Engineer: The target is a DUF2292 domain-containing protein from Pectinatus, possibly just one domain of it, and the binder is a nanobody.

Target sequence: MVNGKNAAALSKINSSAMKIIKKLLREVFHGEITLIVQNSCLIQVERNEKIRLADIAKYDQYAAKAALIDYAPVCRKIQQEFSDLEYGNIVVIIKSGRVVQVERTEKHRFQGFTGMDGEGI

Starting nanobody: EVQLVESGGGQVETGGSLRLSCQASGSTFSTYAMAWFRQRPGKEREFVATISSSGDKTTYGSSVKGRFTISRDNAKSTVYLQMNSLKPEDTAVYYCYAYDYLGESWGQGTQVTVSS

Computed backbone of the complex, before any changes:
Amino acid sequence: MVNGKNAAALSKINSSAMKIIKKLLREVFHGEITLIVQNSCLIQVERNEKIRLADIAKYDQYAAKAALIDYAPVCRKIQQEFSDLEYGNIVVIIKSGRVVQVERTEKHRFQGFTGMDGEGI
Amino acid sequence: EVQLVESGGGQVETGGSLRLSCQASGSTFSTYAMAWFRQRPGKEREFVATISSSGDKTTYGSSVKGRFTISRDNAKSTVYLQMNSLKPEDTAVYYCYAYDYLGESWGQGTQVTVSS
Repeated sequence: MVNGKNAAALSKINSSAMKIIKKLLREVFHGEITLIVQNSCLIQVERNEKIRLADIAKYDQYAAKAALIDYAPVCRKIQQEFSDLEYGNIVVIIKSGRVVQVERTEKHRFQGFTGMDGEGI
Repeated sequence: EVQLVESGGGQVETGGSLRLSCQASGSTFSTYAMAWFRQRPGKEREFVATISSSGDKTTYGSSVKGRFTISRDNAKSTVYLQMNSLKPEDTAVYYCYAYDYLGESWGQGTQVTVSS
């Protein structure tokens, strides 16, 4: 067992959630897939798609092409960005069927109101 | 980016056979779907065959189905097109094509000439 601790279990996206993410990677031609993370858990996946009427014929062609390729490297990058994210988002940006960026936003909580805080570090 | 280099083109008589190869370099080959396209004289580039990244799915253009076979060897980063029962209308420049989640790449093409 590589990561048998509670923290290690929370650092991995489960296989059911990853299957959903793979499905969205194959379906989104223009847009974003947002992974919402709280307490080191993936709690929500959002899909924001832009359907350009000039490209409407390309959407069926994209799904057929996407079915033939391996998204494992994208999934590994997503897992890498998730592994140490406690609060925040991971956003996969897709333009014309190409994964162009994976963005990570971290949210940090502070315990102190003023001055030095020696305990939360 | 993946770089694609075709080989195996040349002149062959009607009814003959030829095997094209396409060597990929510069990226992980196993994530790519691969295809062959051809451009016959005076015509637009047309689809010939495609093979999935794992090799488990293949599709052929209607004019070549039953005569051509696409295959791949991921350990050698190579895709092949076995062309049997060749006809003069198969004379074309044949292009290797690769695509994945980052984009697509084309080879430079190799000439196949089928003589009567």

Where is the site?

Analyst: It takes in the target's helical residues K58, Q61, A64, K65, A67, L68, P73 and V74, loop residues I69, D70, Y71 and G97, and strand residues R98 and V99. Numbering is sequential along each chain, with no antibody scheme. Every structure and change in binding here is a prediction, not a measurement.

Engineer: The starting nanobody is our template until a step improves on it. What does S53L in CDR2 do?

Analyst: It brings a large predicted loss. The binder's S53 hydrogen-bonds to the backbone of target L68 and rests against I69. With leucine, the nanobody cannot be placed reliably. A bulkier side chain with no hydroxyl probably fits poorly so near the target's main chain.

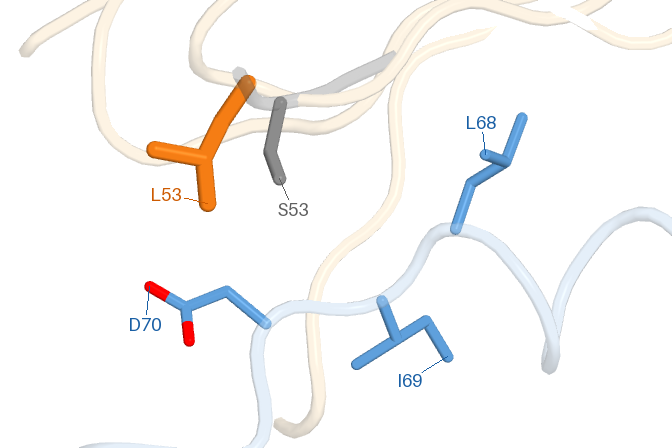
S53L beside target L68, I69 and D70, with the old side chain gray, the new one orange and target residues blue. Only one of the repeated predictions is pictured each time, with dashes for its possible hydrogen bonds; the text counts only contacts that most of the models share.

Engineer: And S30M, in CDR1?

Analyst: That comes out behind in the prediction. The serine only grazes target D70, and the methionine variant has an uncertain binding position. So slight an original contact does not explain the loss.

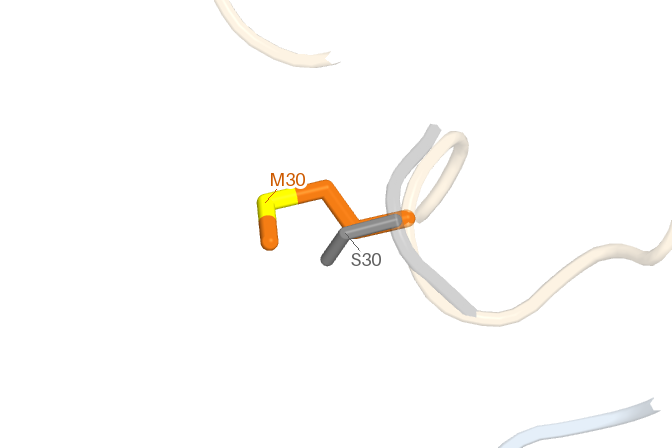
S30M, laid onto the earlier design's pose, with no target residue near enough to draw.

Engineer: What about Y99K in CDR3?

Analyst: It is computed to be strongly unfavorable. The binder's Y99 lies against target K65 and I69, and no dependable complex emerges with lysine. The substitution removes a broad ring and would put a positive charge beside the target's own lysine, either of which could be responsible.

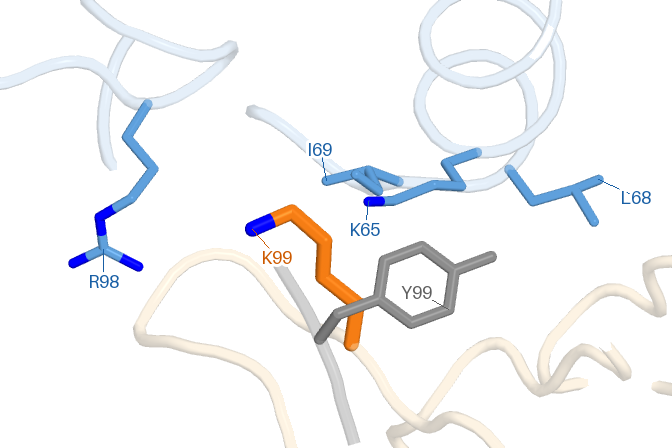
Y99K with target K65, L68, I69 and R98.

Engineer: How does Y101W, in the same loop, fare?

Analyst: It falls far behind in the prediction. The binder's Y101 nestles among target Y71, P73, V74 and V99, and its backbone hydrogen-bonds to that of V99. Tryptophan leaves the placement unresolved. It is still aromatic, but its double ring may be too large for this hydrophobic patch.

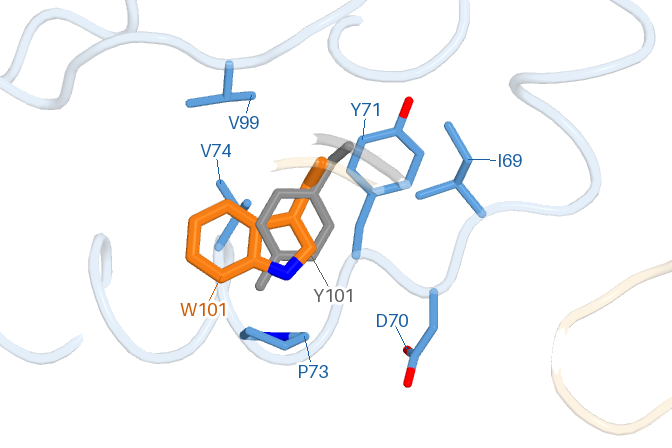
Y101W among target Y71, P73, V74 and V99.

Engineer: What happens with T50G in CDR2?

Analyst: There is a predicted gain, and T50G joins the template. Threonine and glycine both only brush target L68, so the differences lie elsewhere. The binder's framework F37 now meets target K65, while its F47 gains packing and a backbone hydrogen bond with target Q61. Meanwhile, binder T31 loses its backbone bond to target D70 and its contact with P73, and binder S53 loses its backbone-to-backbone bond with target L68. Removing the side chain may let the target settle toward the framework.

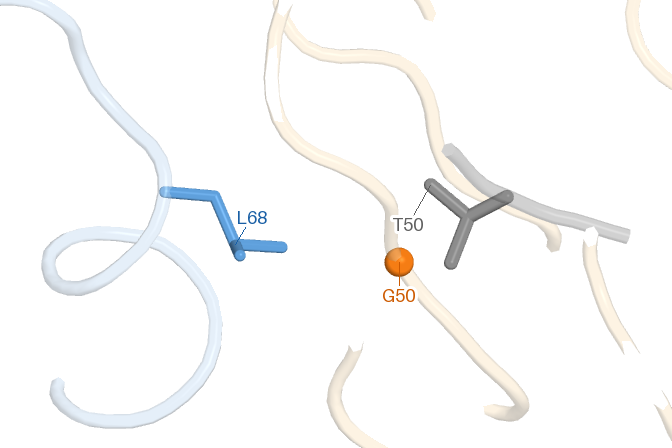
T50G next to target L68.

Engineer: On that template, what does S52N in CDR2 give?

Analyst: It comes out level in the prediction and is not kept. Asparagine sits against target L68, which serine now hardly reaches, and binder K57 also closes onto L68. The added contact brings no evident benefit, perhaps because a polar amide gains little from a leucine.

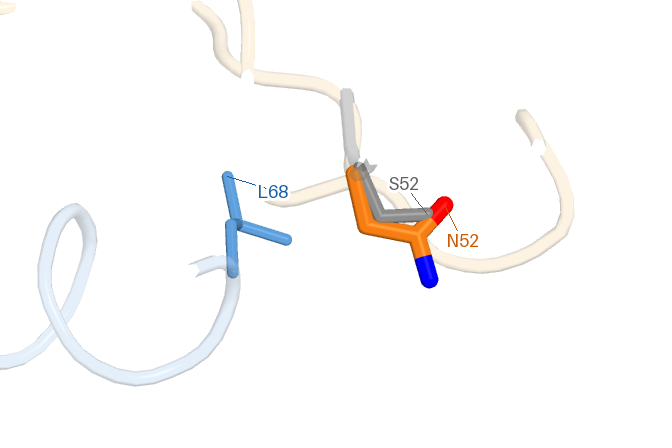
S52N alongside target L68.

Engineer: And reversing a CDR2 charge with K57E?

Analyst: That is computed to be neutral, so K57 stays. Either side chain merely skims target A67 and L68. Both of those are uncharged, which may be why the sign makes little difference.

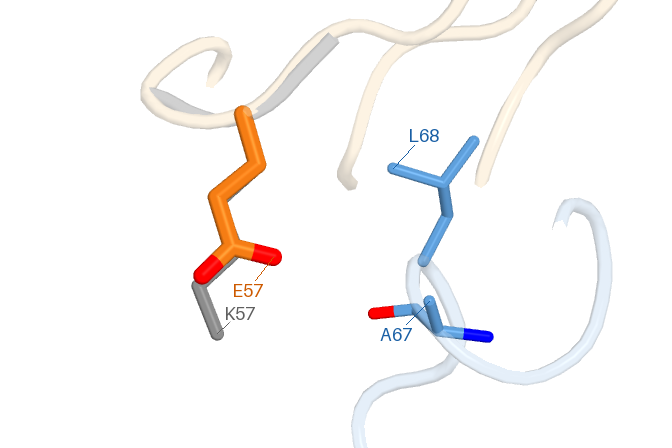
K57E near target A67 and L68.

Engineer: Back in CDR3, how does Y99V do?

Analyst: It is a predicted loss. The tyrosine touches target K65 and I69 and, in this template, hydrogen-bonds to the K65 backbone. Valine keeps only the I69 contact, and binder F47 loses its hold on target Q61 and K65. Taken with Y99K, this suggests that the position needs the tyrosine's ring, its hydroxyl or both.

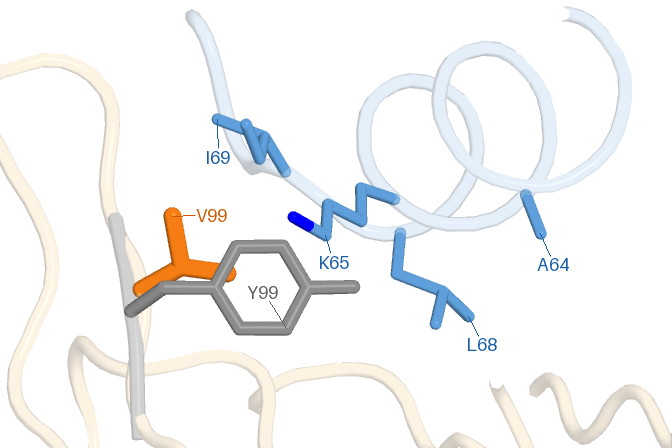
Y99V with target A64, K65, L68 and I69.

Engineer: What about L102R, also in CDR3?

Analyst: This step comes out ahead in the prediction, so the template now carries T50G+L102R. Leucine has only glancing contact with target R98 and V99, and arginine only with R98. Binder F47 also loses its hydrogen bond and packing with target Q61. These contacts do not explain the gain, particularly with two arginines near each other.

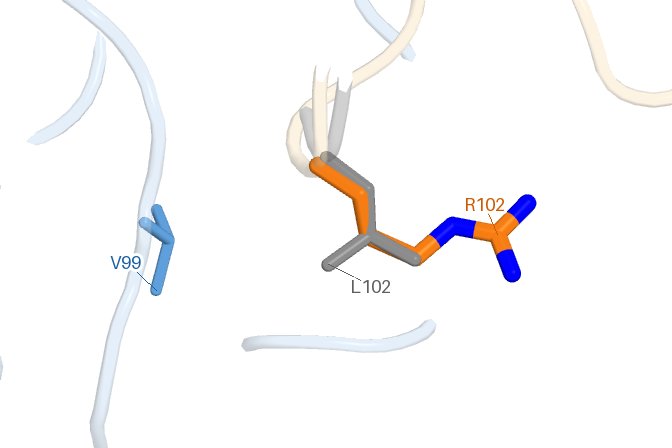
L102R beside target V99.

Engineer: What does S52N do in this new background?

Analyst: Again the prediction is about even, and serine stays. Asparagine makes fuller contact with target L68, but binder T59 loses its contact with that same leucine, so one may simply replace the other.

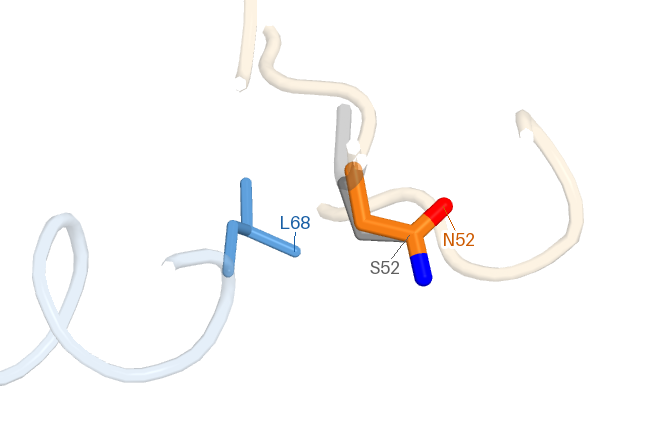
S52N and the target's L68.

Engineer: And E104Q in CDR3?

Analyst: There is no appreciable predicted change, and E104 is retained. The glutamate forms a salt bridge with target K65 in the starting design, but scarcely reaches it in this template. Glutamine makes no consistent target contact. There seems to be little interaction to lose at this stage.

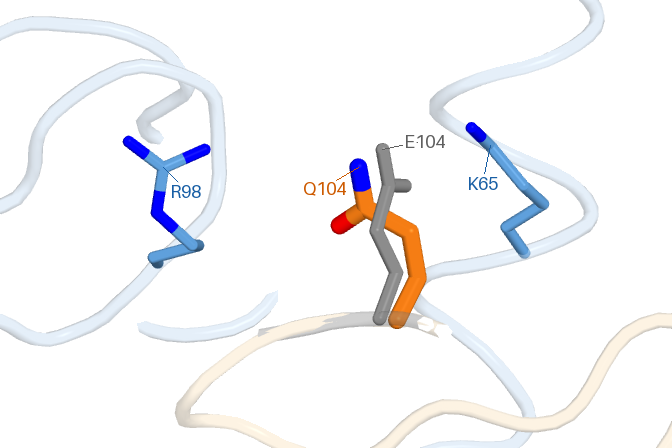
E104Q with target K65 and R98.

Engineer: How does S52W in CDR2 compare with the template?

Analyst: It is computed to be highly unfavorable. Serine sits at the edge of target L68, and with tryptophan no trustworthy arrangement of the pair is found. Since asparagine is tolerated, the likely limit is size, with room for a small amide but not an indole.

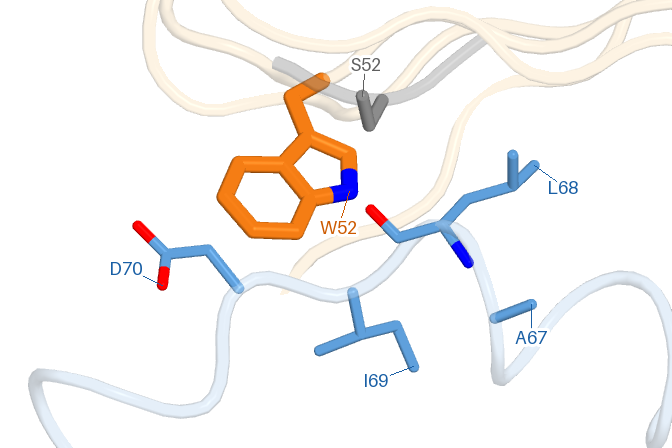
S52W near target A67, L68, I69 and D70.

Engineer: Returning to CDR3, what does Y101K give?

Analyst: A large predicted loss. The tyrosine's fit against target Y71, P73, V74 and V99 gives way to a complex too uncertain to read. A flexible, charged side chain is probably a poor match for that largely nonpolar surface.

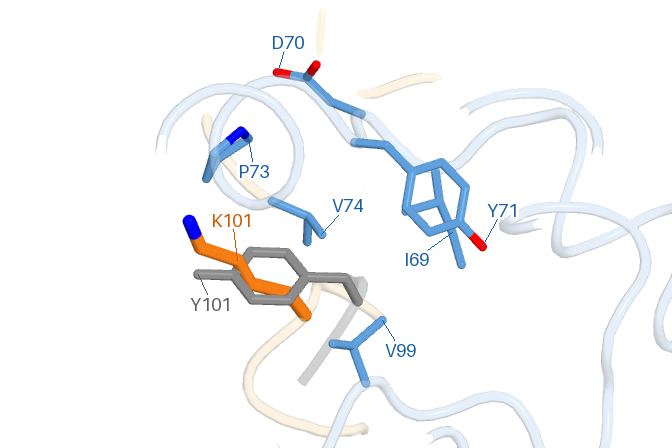
Y101K, laid onto the earlier design's pose, with target Y71, P73, V74 and V99.

Engineer: And Y101R?

Analyst: It too comes out far behind in the prediction, with no reliable binding geometry. Arginine has a flat end group that can stack on rings, but burying its charge in the patch that tyrosine occupies is likely to be costly.

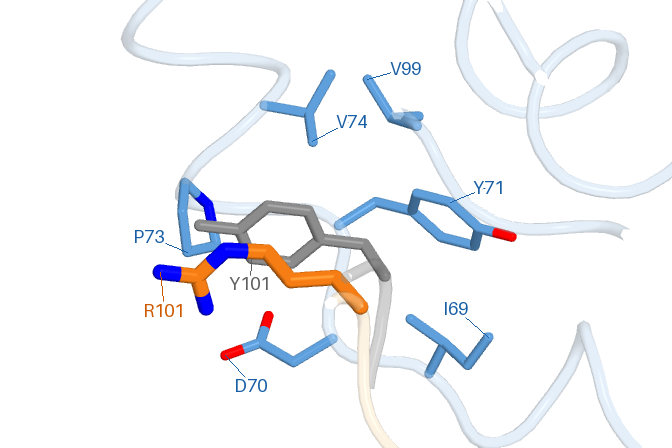
Y101R among target Y71, P73, V74 and V99.

Engineer: What about Y101N?

Analyst: The predicted loss is again large. Asparagine keeps the backbone hydrogen bond with target V99 and still touches Y71 and V74, but the packing against P73 and V99 is gone. Binder F47 regains its contacts with target Q61, without making up the difference. The backbone bond apparently needs nonpolar packing to go with it.

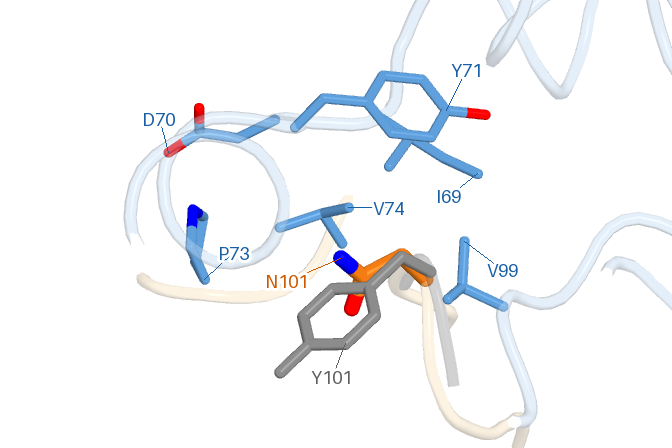
Y101N facing target Y71, P73, V74 and V99.

Engineer: Next door in CDR3, how does D100E fare?

Analyst: It is computed to be unfavorable. The substitution keeps the charge and adds one methylene. Both residues only graze target I69, and binder F47 gains contact with target Q61, so the contacts offer no clear reason for the loss.

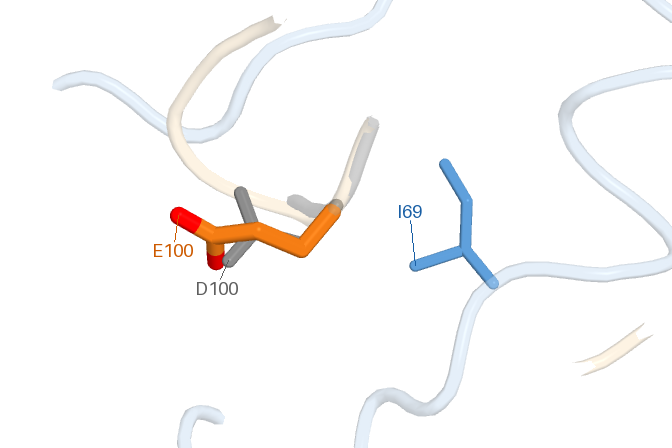
D100E next to target I69.

Engineer: What does Y97D, at the start of CDR3, do?

Analyst: It is computed to be favorable, making the template T50G+L102R+Y97D. The binder's Y97 hydrogen-bonds to target K65 and leans against it. Aspartate forms a salt bridge instead, and binder E104 recovers its own salt bridge to that lysine. Two carboxylates around one positive charge plausibly outweigh the lost ring contact.

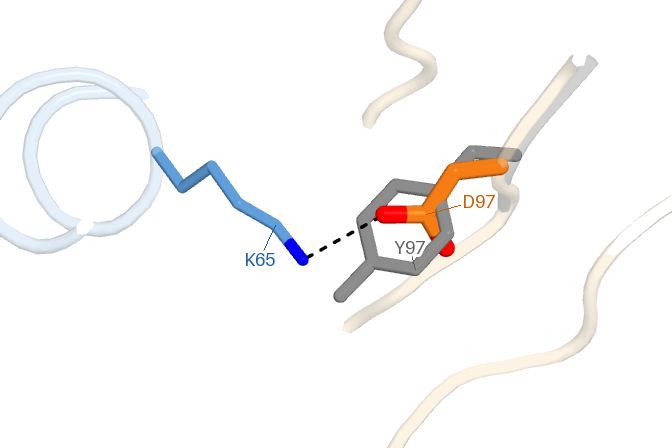
Y97D beside target K65.

Engineer: And D97K at that position?

Analyst: That lands far behind in the prediction. The salt bridge is replaced by a positive charge close to target K65. Binder E104 loses its bridge too, and binder F47 comes away from target A64 and K65. Acid ahead of tyrosine, and far ahead of lysine, fits the idea that charge pairing matters here.

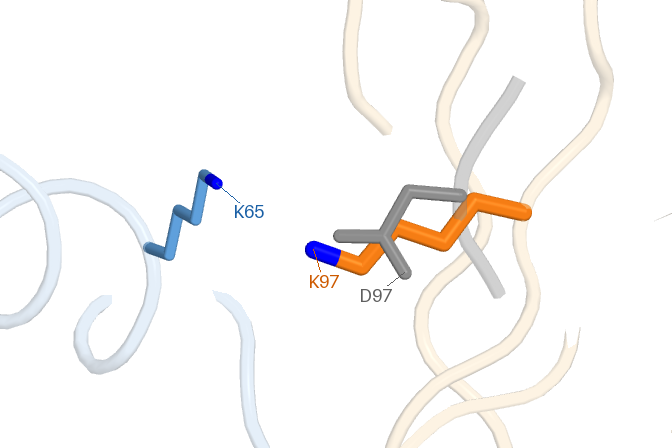
D97K beside target K65.

Engineer: How does Y101V in CDR3 do?

Analyst: It gives a predicted loss, so tyrosine stays. Valine keeps the backbone bond to target V99 and the contacts with Y71 and V74, and it adds I69, but it no longer packs against P73 or V99. The setback is milder than for the other substitutions here, although the templates differ. Nonpolar character probably helps, while tyrosine's size and shape cover the patch best.

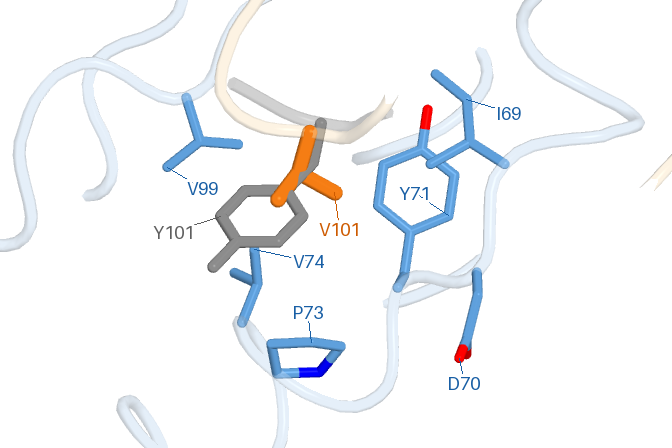
Y101V with target I69, Y71, P73, V74 and V99.

Engineer: Which design is best overall?

Analyst: The one with T50G+Y97D+L102R, which comes out far ahead of the start in the prediction and has a confidently modelled interface.

Its sequence: EVQLVESGGGQVETGGSLRLSCQASGSTFSTYAMAWFRQRPGKEREFVAGISSSGDKTTYGSSVKGRFTISRDNAKSTVYLQMNSLKPEDTAVYYCDAYDYRGESWGQGTQVTVSS

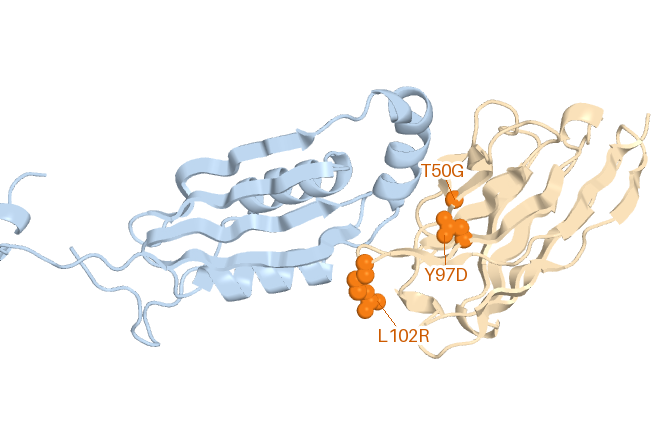
The whole final complex, with the target pale blue, the binder pale orange and the side chains that differ from the start as orange spheres.

Engineer: So what does this target want from a binder?

Analyst: The predictions favor surrounding target K65. The binder's acidic D97 and E104 pair with its charge, while the aromatic F37, F47 and Y99 lie against it, with F47 also reaching target Q61 and A64. They also favor tyrosine at binder position 101, covering target Y71, P73, V74 and V99 and bonding backbone to backbone with V99.

Target L68 is met by the binder's small A33, S52 and T59, and nearby the predictions prefer glycine to threonine at binder position 50 and serine to leucine at 53. Arginine at 102 is favored for reasons that remain unclear.

In the binder, they argue against bulk at 52 or 53, lysine at 97 or 99, and trading Y99 or Y101 for any of the residues tried. S30M and D100E are disfavored too, even though those positions hardly touch the target.